The starting design is a 118-residue nanobody (VHH) against the gliding motility lipoprotein GldH from Flavobacteriales. Every statement about binding here comes from a prediction of the interface, and the structures too are computed rather than measured.

Target sequence: MFNEYNSMPMAWHKDSVVKFNFQIKDSFARYNTYIKVRLNDEYMFNNIYVIAALENAQGLLLIDTLEYPMALNEGELIGRKFINIVENKLLHKENFTLVKDVEYKFSIKHAMRLINKTKGLESLEGILDIGYSVEKVK

Starting design: QWQLVESGGGLVQAGGSLRLSCTASGFTISNRDAGWYRQTAGNEREWVAFINKNGDTYYADSVKGRFTISRDNAKNTVYLQMNSLKPEDTAVYYCAAPISQYTAALHWGQGTPVTVSS

Predicted complex (target, then binder):
């Protein structure tokens, strides 16, 4: 089972790609993979857009643009609450097969845009940590 | 049998255009991710373009603005339109698609060579 976080010492900049290297031990198992996001109350959007990619040594295996809700319609942040943070565990792949002894790299960057702007949002405030987990399905 | 077959490669002058085709047989491509990759001699394959099952498209920085990936579900075919070709685009081009929606493992085509002369 893989479960790691990278901390954002400042806001999550649009050019900052968060990367996770992992392997699995059992190619006969199925896996659920999750993007994990820790927020504080400075997060000001109802959703988050991310670009997520998985690679092996031969190159890109998949890449998705993903949208996840982060707040209810009334603005309340969705997720597990701790002291001063809210944690979200966002399903990326369900019942997924992976090959053992392969060095995988998962990469993620934000893809937020400001309404009425020609450029993307430079930095996304309120993001404390970005994590990735790979969990065996029982 | 499950196959991907590339076509449309050849010799073209720099600045020219080619359209590559990748036709799937034994399965439908309409609800699958698919990608184009290329390989020069002595190097590993590198990703070029990707279209996901929803139709979203993605490109390597080296080809962004020049190459376009698209899909024709009626013809069970994925295309790579390559414009403004450069000698550096010379490679064998492969298409690939996941074996199923539940795996990162890819099926590969046999490849179609592209040569861009200066």
């Amino acid at each position: 089972m893989f479960n790691e976080y990278n901390s954002m010492p400042m806001a999550w900049h649009k050019d900052s790609v968060v990367k996770f290297n992992f392997q699995i031990k059992d190619s006969f198992a199925r896996y659920n993979t999750y993007i994990k996001v820790r927020l504080n109350d400075e997060y000001m959007f109802n959703n988050i857009y991310v670009i997520a990619a998985l690679e092996n040594a031969q190159g890109l295996l998949l890449i998705d643009t993903l949208e996840y809700p982060m707040a209810l319609n009334e603005g309340e942040l969705i997720g597990r609450k701790f002291i001063n943070i809210v944690e979200n565990k966002l399903l990326h792949k369900e019942n997924f097969t992976l090959v053992k002894d392969v060095e995988y790299k998962f990469s993620i960057k934000h893809a937020m845009r400001l309404i009425n702007k020609t450029k993307g949002l430079e930095s996304l405030e309120g993001i404390l940590d970005i994590g990735y987990s790979v969990e065996k399905v029982k | 049998q499950w196959q991907l077959v590339e076509s449309g490669g050849g010799l073209v002058q720099a600045g020219g255009s080619l359209r590559l085709s990748c036709t799937a047989s034994g399965f439908t491509i309409s609800n699958r991710d698919a990608g184009w990759y290329r390989q020069t001699a002595g190097n590993e394959r590198e990703w070029v373009a990707f279209i996901n099952k929803n139709g979203d498209t993605y490109y390597a920085d080296s080809v962004k603005g020049r190459f376009t990936i698209s899909r024709d579900n009626a013809k069970n075919t994925v295309y790579l339109q390559m414009n403004s070709l450069k000698p550096e685009d010379t490679a064998v081009y492969y298409c690939a698609a996941p074996i199923s929606q539940y795996t990162a493992a890819l099926h590969w085509g046999q490849g179609t060579p592209v040569t861009v002369s200066s």

Numbering is sequential along each chain, with no antibody scheme. The nanobody sits on a largely hydrophobic stretch of the target, Leu60 to Thr65. Its framework residues Tyr37 and Trp47 cover target Leu60, while Phe50 and Tyr58 of CDR2 lie along the strand that follows. In CDR3, Ala104 and Leu106 rest on target Leu61, and Tyr102 and Thr103 hydrogen-bond to target Thr97. Like charges meet where binder Asp33 approaches target Asp64, and where binder Lys53 approaches target Lys93.

Each variant is built from and compared with the incumbent, the best design so far. All swaps are in the binder.

## Variant 1

Thr103Gln is computed to be unfavorable. The CDR3 threonine hydrogen-bonds to the backbone of target Thr97, whereas the glutamine variant cannot be placed reliably. A long, flexible side chain may be a poor substitute for threonine's compact, branched shape.

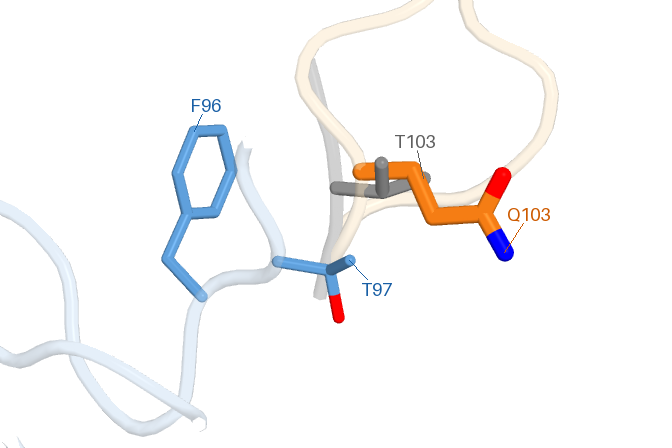
Thr103Gln, with the old side chain in gray, the new one in orange, and target Phe96 and Thr97 in blue. Each close-up shows one of several predicted models, with close polar atoms joined by dashes; a bond that most other predictions lack is treated as absent in the text.

## Variant 2

With Asn31Ser + Ala105Glu, computed binding goes up, and this becomes the incumbent. Position 31 in CDR1 has no lasting contact before or after. In CDR3, Glu105 reaches target Val99, which alanine does not, probably using the nonpolar stem of its side chain. Binder Tyr102 meanwhile loses a hydrogen bond to target Thr97. The new packing may explain the gain, but neither swap is tested alone.

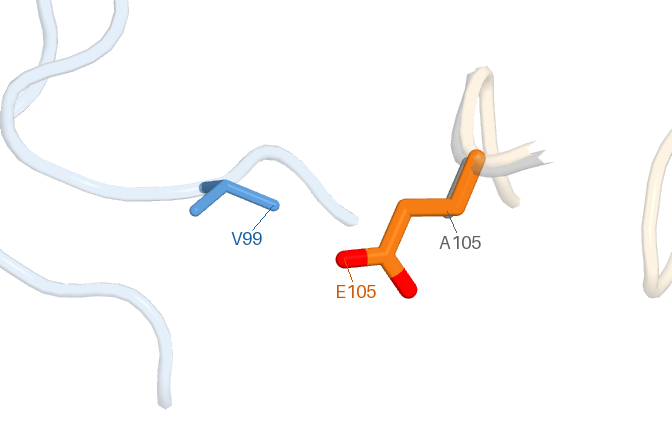
Ala105Glu beside target Val99.

## Variant 3

Asp33Arg sends computed binding down. In CDR1, arginine removes the like-charge pairing with target Asp64, hydrogen-bonds to the backbone of target Leu61 and lies against Leu62. Binder Tyr102 and Ala104 gain hydrogen bonds to target Thr97, though Ala104 leaves Leu61. These changes look mostly helpful and do not explain the drop.

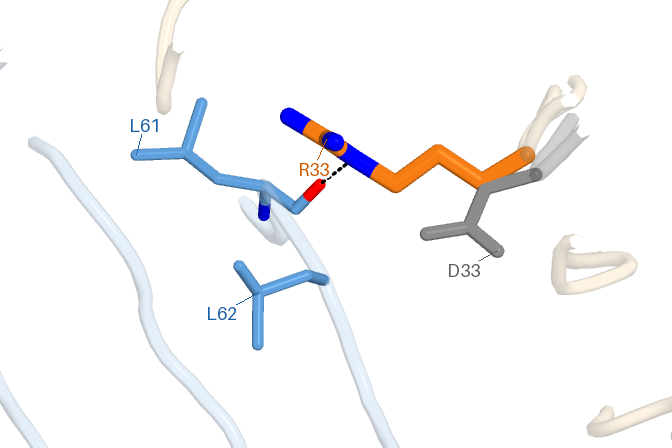
Asp33Arg with target Leu61 and Leu62.

## Variant 4

Asp33Met + Thr103Tyr + Leu106Ile is computed to be strongly unfavorable. In the incumbent, Thr103 grazes target Phe96 and Thr97, and Leu106 rests on target Leu61. The variant has no dependable binding mode. A hydrophobic residue at 33, bulk at 103 or altered branching at 106 could each contribute.

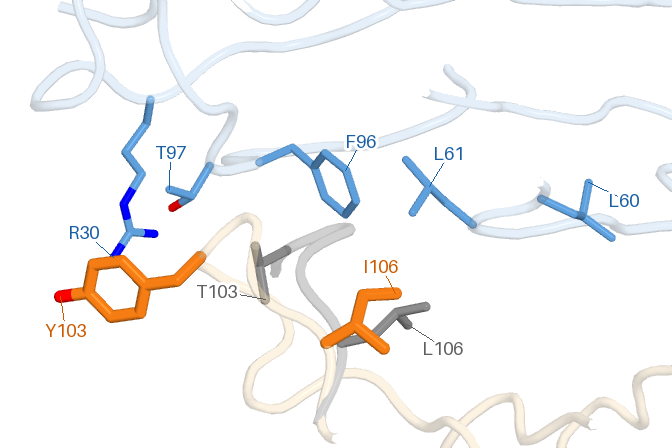
Thr103Tyr + Leu106Ile laid onto the incumbent's pose, near target Leu60, Leu61, Phe96 and Thr97.

## Variant 5

Computed binding goes down with Phe50Trp + Gln101Ser. Binder Phe50 spans target Leu60 through Ile63, and tryptophan keeps all of this except Leu62. Position 101 in CDR3 only brushes target Phe96 either way. The larger ring may fit the strand less well, although its effect is not isolated.

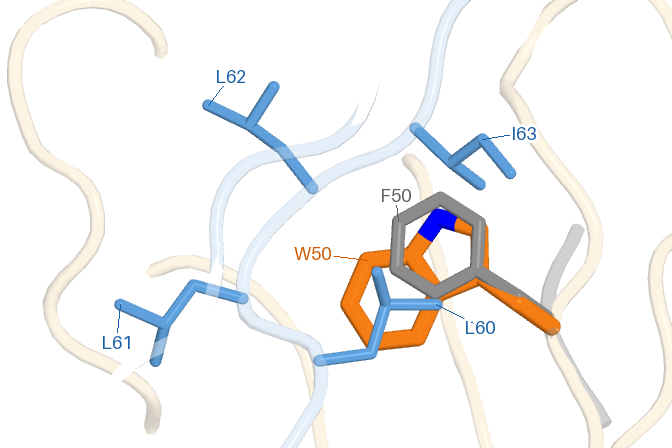
Phe50Trp against target Leu60, Leu61, Leu62 and Ile63.

## Variant 6

Asp33Ile takes computed binding sharply down. The negative charge near target Asp64 is gone, yet the nanobody no longer docks convincingly. Removing that charge is evidently not enough, and a branched hydrophobic side chain may suit this position poorly.

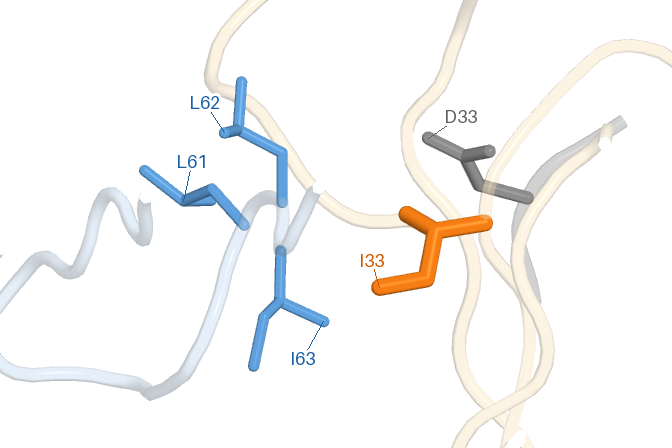
Asp33Ile near target Leu61, Leu62 and Ile63.

## Variant 7

Thr103His is computed to be very unfavorable. Threonine's light touch on target Phe96 and Thr97 gives way to an uncertain placement of the whole binder. So slight a contact hardly explains the loss, which suggests that threonine helps shape CDR3 in a way that neither histidine nor glutamine can.

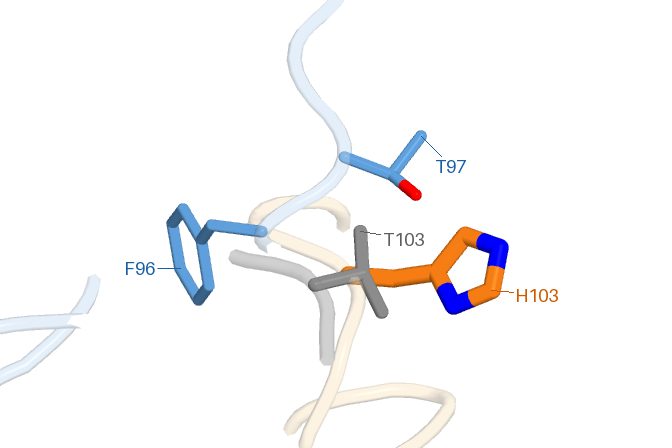
Thr103His beside target Phe96 and Thr97.

## Variant 8

Tyr102His leaves computed binding essentially unchanged, and the incumbent stays. Tyrosine's packing against target Asn95 is traded for a hydrogen bond to the backbone of Glu94. The main-chain pairing with target Thr97 survives, and it may matter more than which ring is present.

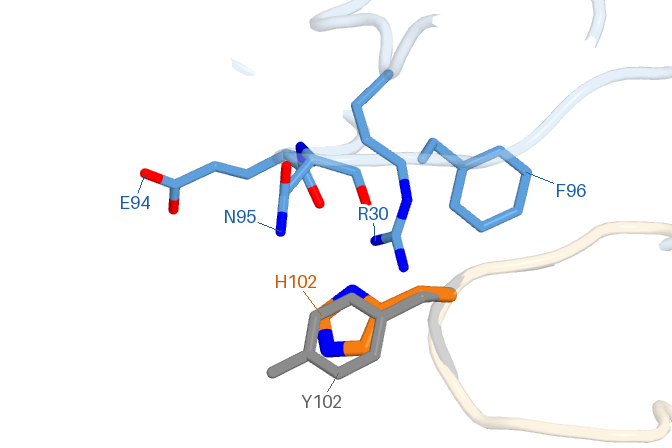
Tyr102His among target Arg30, Glu94, Asn95 and Phe96.

## Variant 9

For Asn52Val + Tyr58Met, computed binding goes far down. In the incumbent's CDR2, Asn52 hydrogen-bonds to target Asp64, while Tyr58 lies on Ile63 and Asp64 and hydrogen-bonds to Thr65. The variant yields no trustworthy pose. Neither new side chain can reproduce those polar bonds, a likely cause that cannot be divided between the swaps.

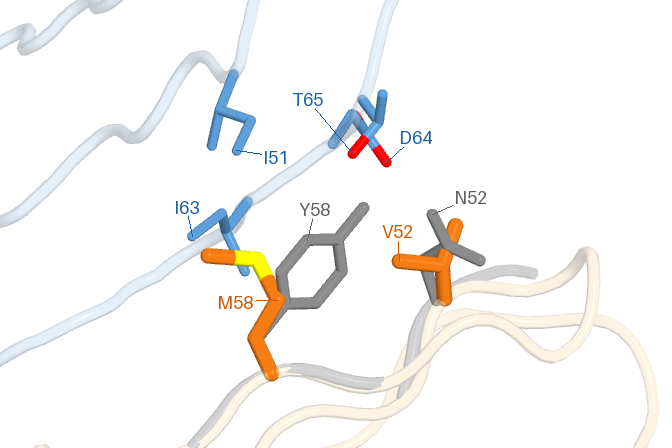
Asn52Val + Tyr58Met overlaid on the incumbent's pose, with target Ile51, Ile63, Asp64 and Thr65.

## Variant 10

Asp33Arg + Lys53Arg + Pro98Ala is computed to be favorable and becomes the incumbent. Arg33 again bonds to the backbone of target Leu61 and leans on Leu62. As before, binder Tyr102 and Ala104 gain bonds to target Thr97, and Ala104 leaves Leu61. In CDR2, Arg53 has no persistent contact, whereas Lys53 sits near target Lys93. Position 98 in CDR3 holds no contact in either form.

Since Asp33Arg alone is unfavorable, one or both companions apparently tip the balance, perhaps by easing charge repulsion or letting CDR3 relax.

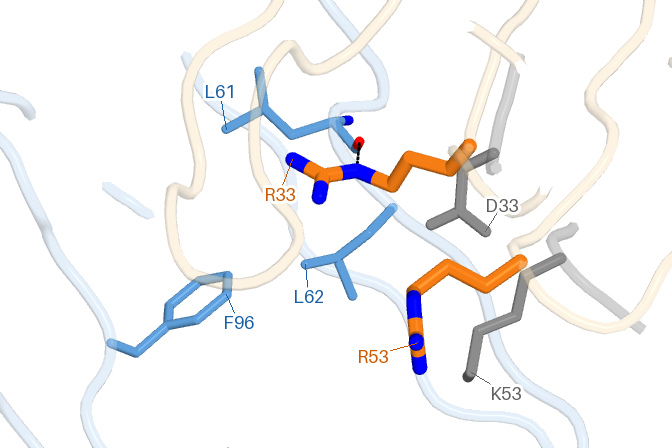
Asp33Arg + Lys53Arg with target Leu61, Leu62 and Phe96.

## Variant 11

Computed binding goes steeply down with Asn52Met + Tyr58Val + Tyr102Arg. Met52 and Val58 both touch target Ile63, but Tyr58's hydrogen bonds to Thr65 disappear. Arg102 keeps the main-chain pairing with target Thr97 while losing a further bond to it and the packing on Asn95. Binder Phe50 comes off target Leu62 and Ile63 as the framework picks up target Gln58. The nanobody seems to shift, possibly because it has lost its hold on Thr65.

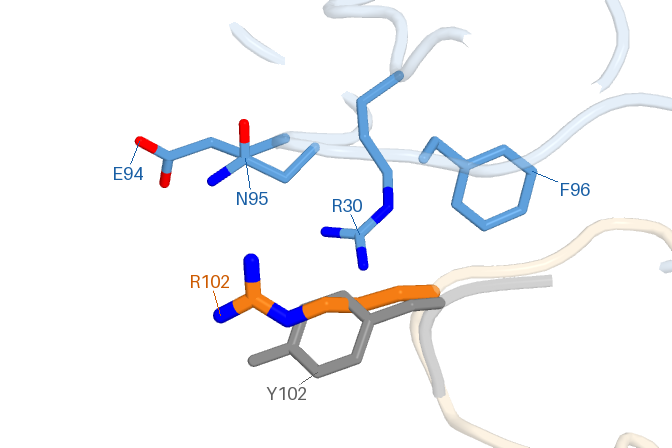
Tyr102Arg near target Arg30, Glu94, Asn95 and Phe96.

## Variant 12

With Ile99Pro, computed binding goes up, and the swap is carried forward. Neither residue at this CDR3 position stays in contact with the target, but binder Asn52 regains its hydrogen bond to target Asp64. The effect is presumably indirect: proline restricts the backbone and may hold the loop in a shape that suits the site.

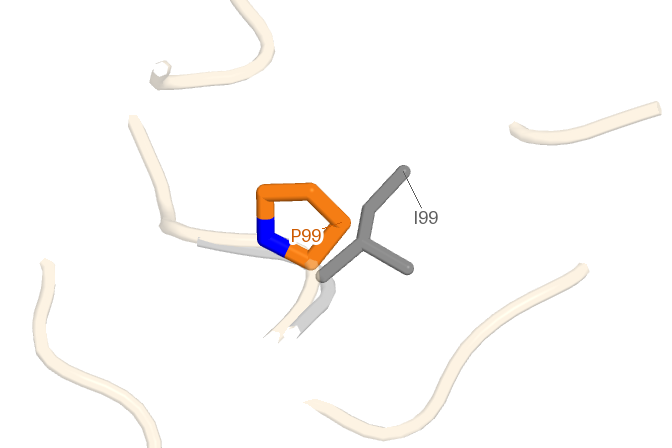
Ile99Pro, with no target residue close enough to draw.

## Variant 13

Arg33Glu + Tyr102Lys + Ala104Tyr is computed to be unfavorable. Glu33 still touches target Leu62, but loses the bond to Leu61 and puts a negative charge back near Asp64, whose bond to binder Asn52 also goes. Lys102 retains only its main-chain pairing with target Thr97. Binder Tyr104 covers target Leu61, Leu62 and Phe96, but gives up alanine's backbone bond to Thr97. The added packing does not appear to repay the polar losses.

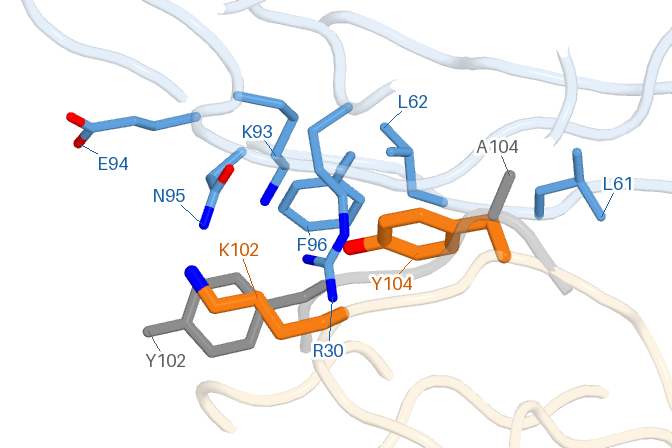
Tyr102Lys + Ala104Tyr with target Leu61, Leu62 and Lys93 through Phe96.

## Variant 14

Ala104Pro brings computed binding down. Alanine touches target Phe96 and pairs with the backbone of Thr97. Proline nestles among target Leu54, Leu61, Phe96, Leu98 and Tyr104, but the pairing is lost. Proline has no amide hydrogen to donate, and the result suggests that this bond is worth more than wider hydrophobic contact.

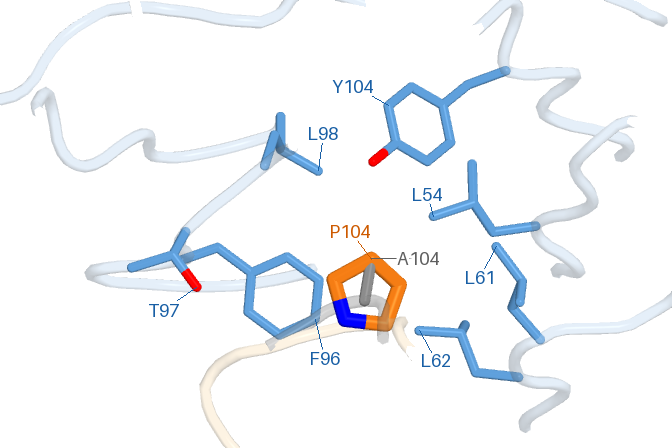
Binder Ala104Pro among target Leu54, Leu61, Phe96, Thr97, Leu98 and Tyr104.

## Variant 15

Phe50Asn is computed to be highly unfavorable. The phenyl ring covers target Leu60 through Ile63, and without it no reliable complex emerges. A small polar amide probably cannot bury this aliphatic surface.

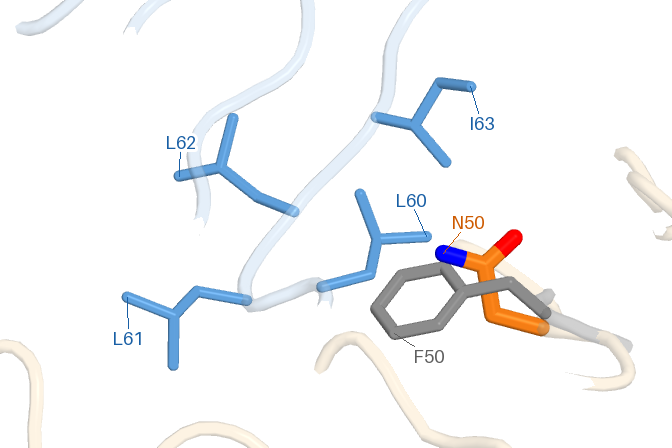
Phe50Asn placed on the incumbent's pose, beside target Leu60 through Ile63.

## Variant 16

With Arg33Tyr + Tyr102Trp + Ala104Lys, computed binding goes a long way down. The old residues bond to target Leu61 and Thr97, while the new ones cannot be positioned with confidence. Lysine may be costly beside hydrophobic target Phe96, but either aromatic swap could also be responsible.

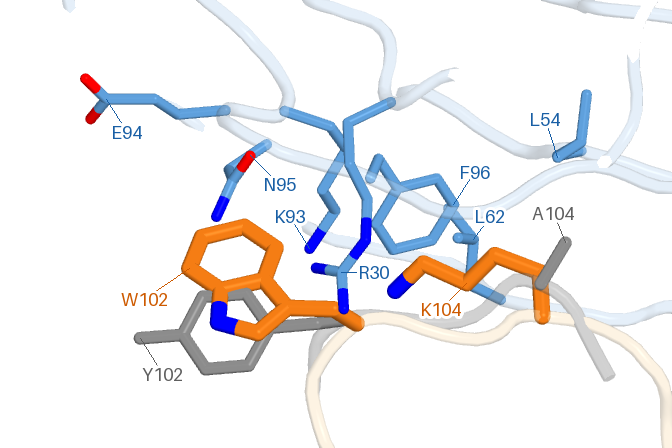
Tyr102Trp + Ala104Lys laid onto the incumbent's pose, near target Leu54, Leu62 and Lys93 through Phe96.

## Variant 17

Ala34Met + Thr103Ser + Ala104Pro is computed to be strongly unfavorable. In the incumbent, Ala34 of CDR1 has no stable target contact, Thr103 skims target Phe96 and Thr97, and Ala104 pairs with Thr97. The variant has no well-defined pose. Because Ala104Pro alone still docks, bulk at 34, the loss of threonine's methyl group, or both probably add to the damage.

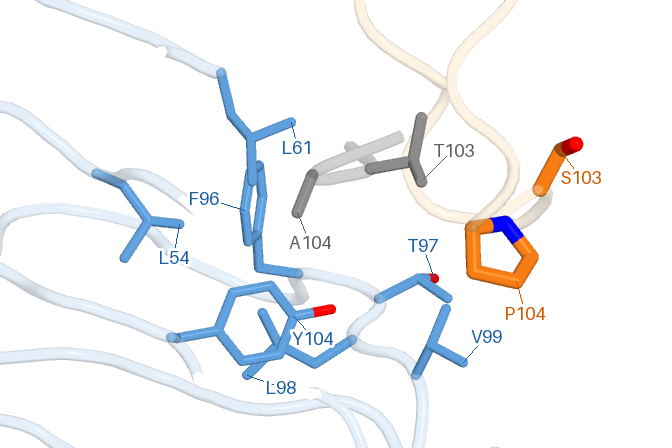
Thr103Ser + Ala104Pro overlaid on the incumbent's pose, with target Leu54, Leu61 and Phe96 through Val99.

## The resulting design

The best design overall is variant 12, which carries Asn31Ser + Asp33Arg + Lys53Arg + Pro98Ala + Ile99Pro + Ala105Glu. Its computed binding is far above that of the start, and its interface is predicted with moderate confidence.

Final design: QWQLVESGGGLVQAGGSLRLSCTASGFTISSRRAGWYRQTAGNEREWVAFINRNGDTYYADSVKGRFTISRDNAKNTVYLQMNSLKPEDTAVYYCAAAPSQYTAELHWGQGTPVTVSS

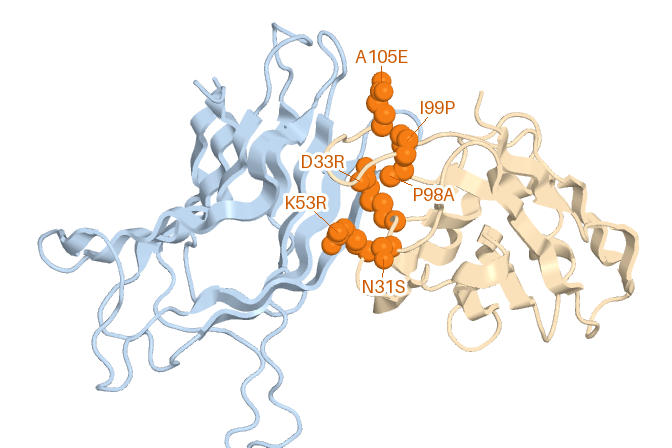
The final complex, with the target in pale blue, the binder in pale orange and side chains that differ from the start as orange spheres.

## What the target wants

The predictions favor hydrophobic cover over target Leu60 to Ile63, supplied by binder Trp47, Phe50 and Leu106, with phenylalanine the best residue tried at 50. Hydrogen bonds border this patch, from binder Tyr37 to target Leu60, Arg33 to Leu61, Asn52 to Asp64 and Tyr58 to Thr65. Arg33 is favored only in the company of Arg53 and Ala98.

In CDR3, they favor backbone pairing of binder positions 102 and 104 with target Thr97. That goes with tyrosine or histidine at 102, threonine at 103 and a small alanine at 104. Proline at 99 appears to help indirectly, and Glu105, introduced together with Ser31, extends the contact to target Val99.

The predictions argue against a small polar residue at 50, a hydrophobic one at 33, replacing Thr103, and making both 52 and 58 nonpolar. They also disfavor extra packing at binder position 104 when it costs the backbone bond to target Thr97.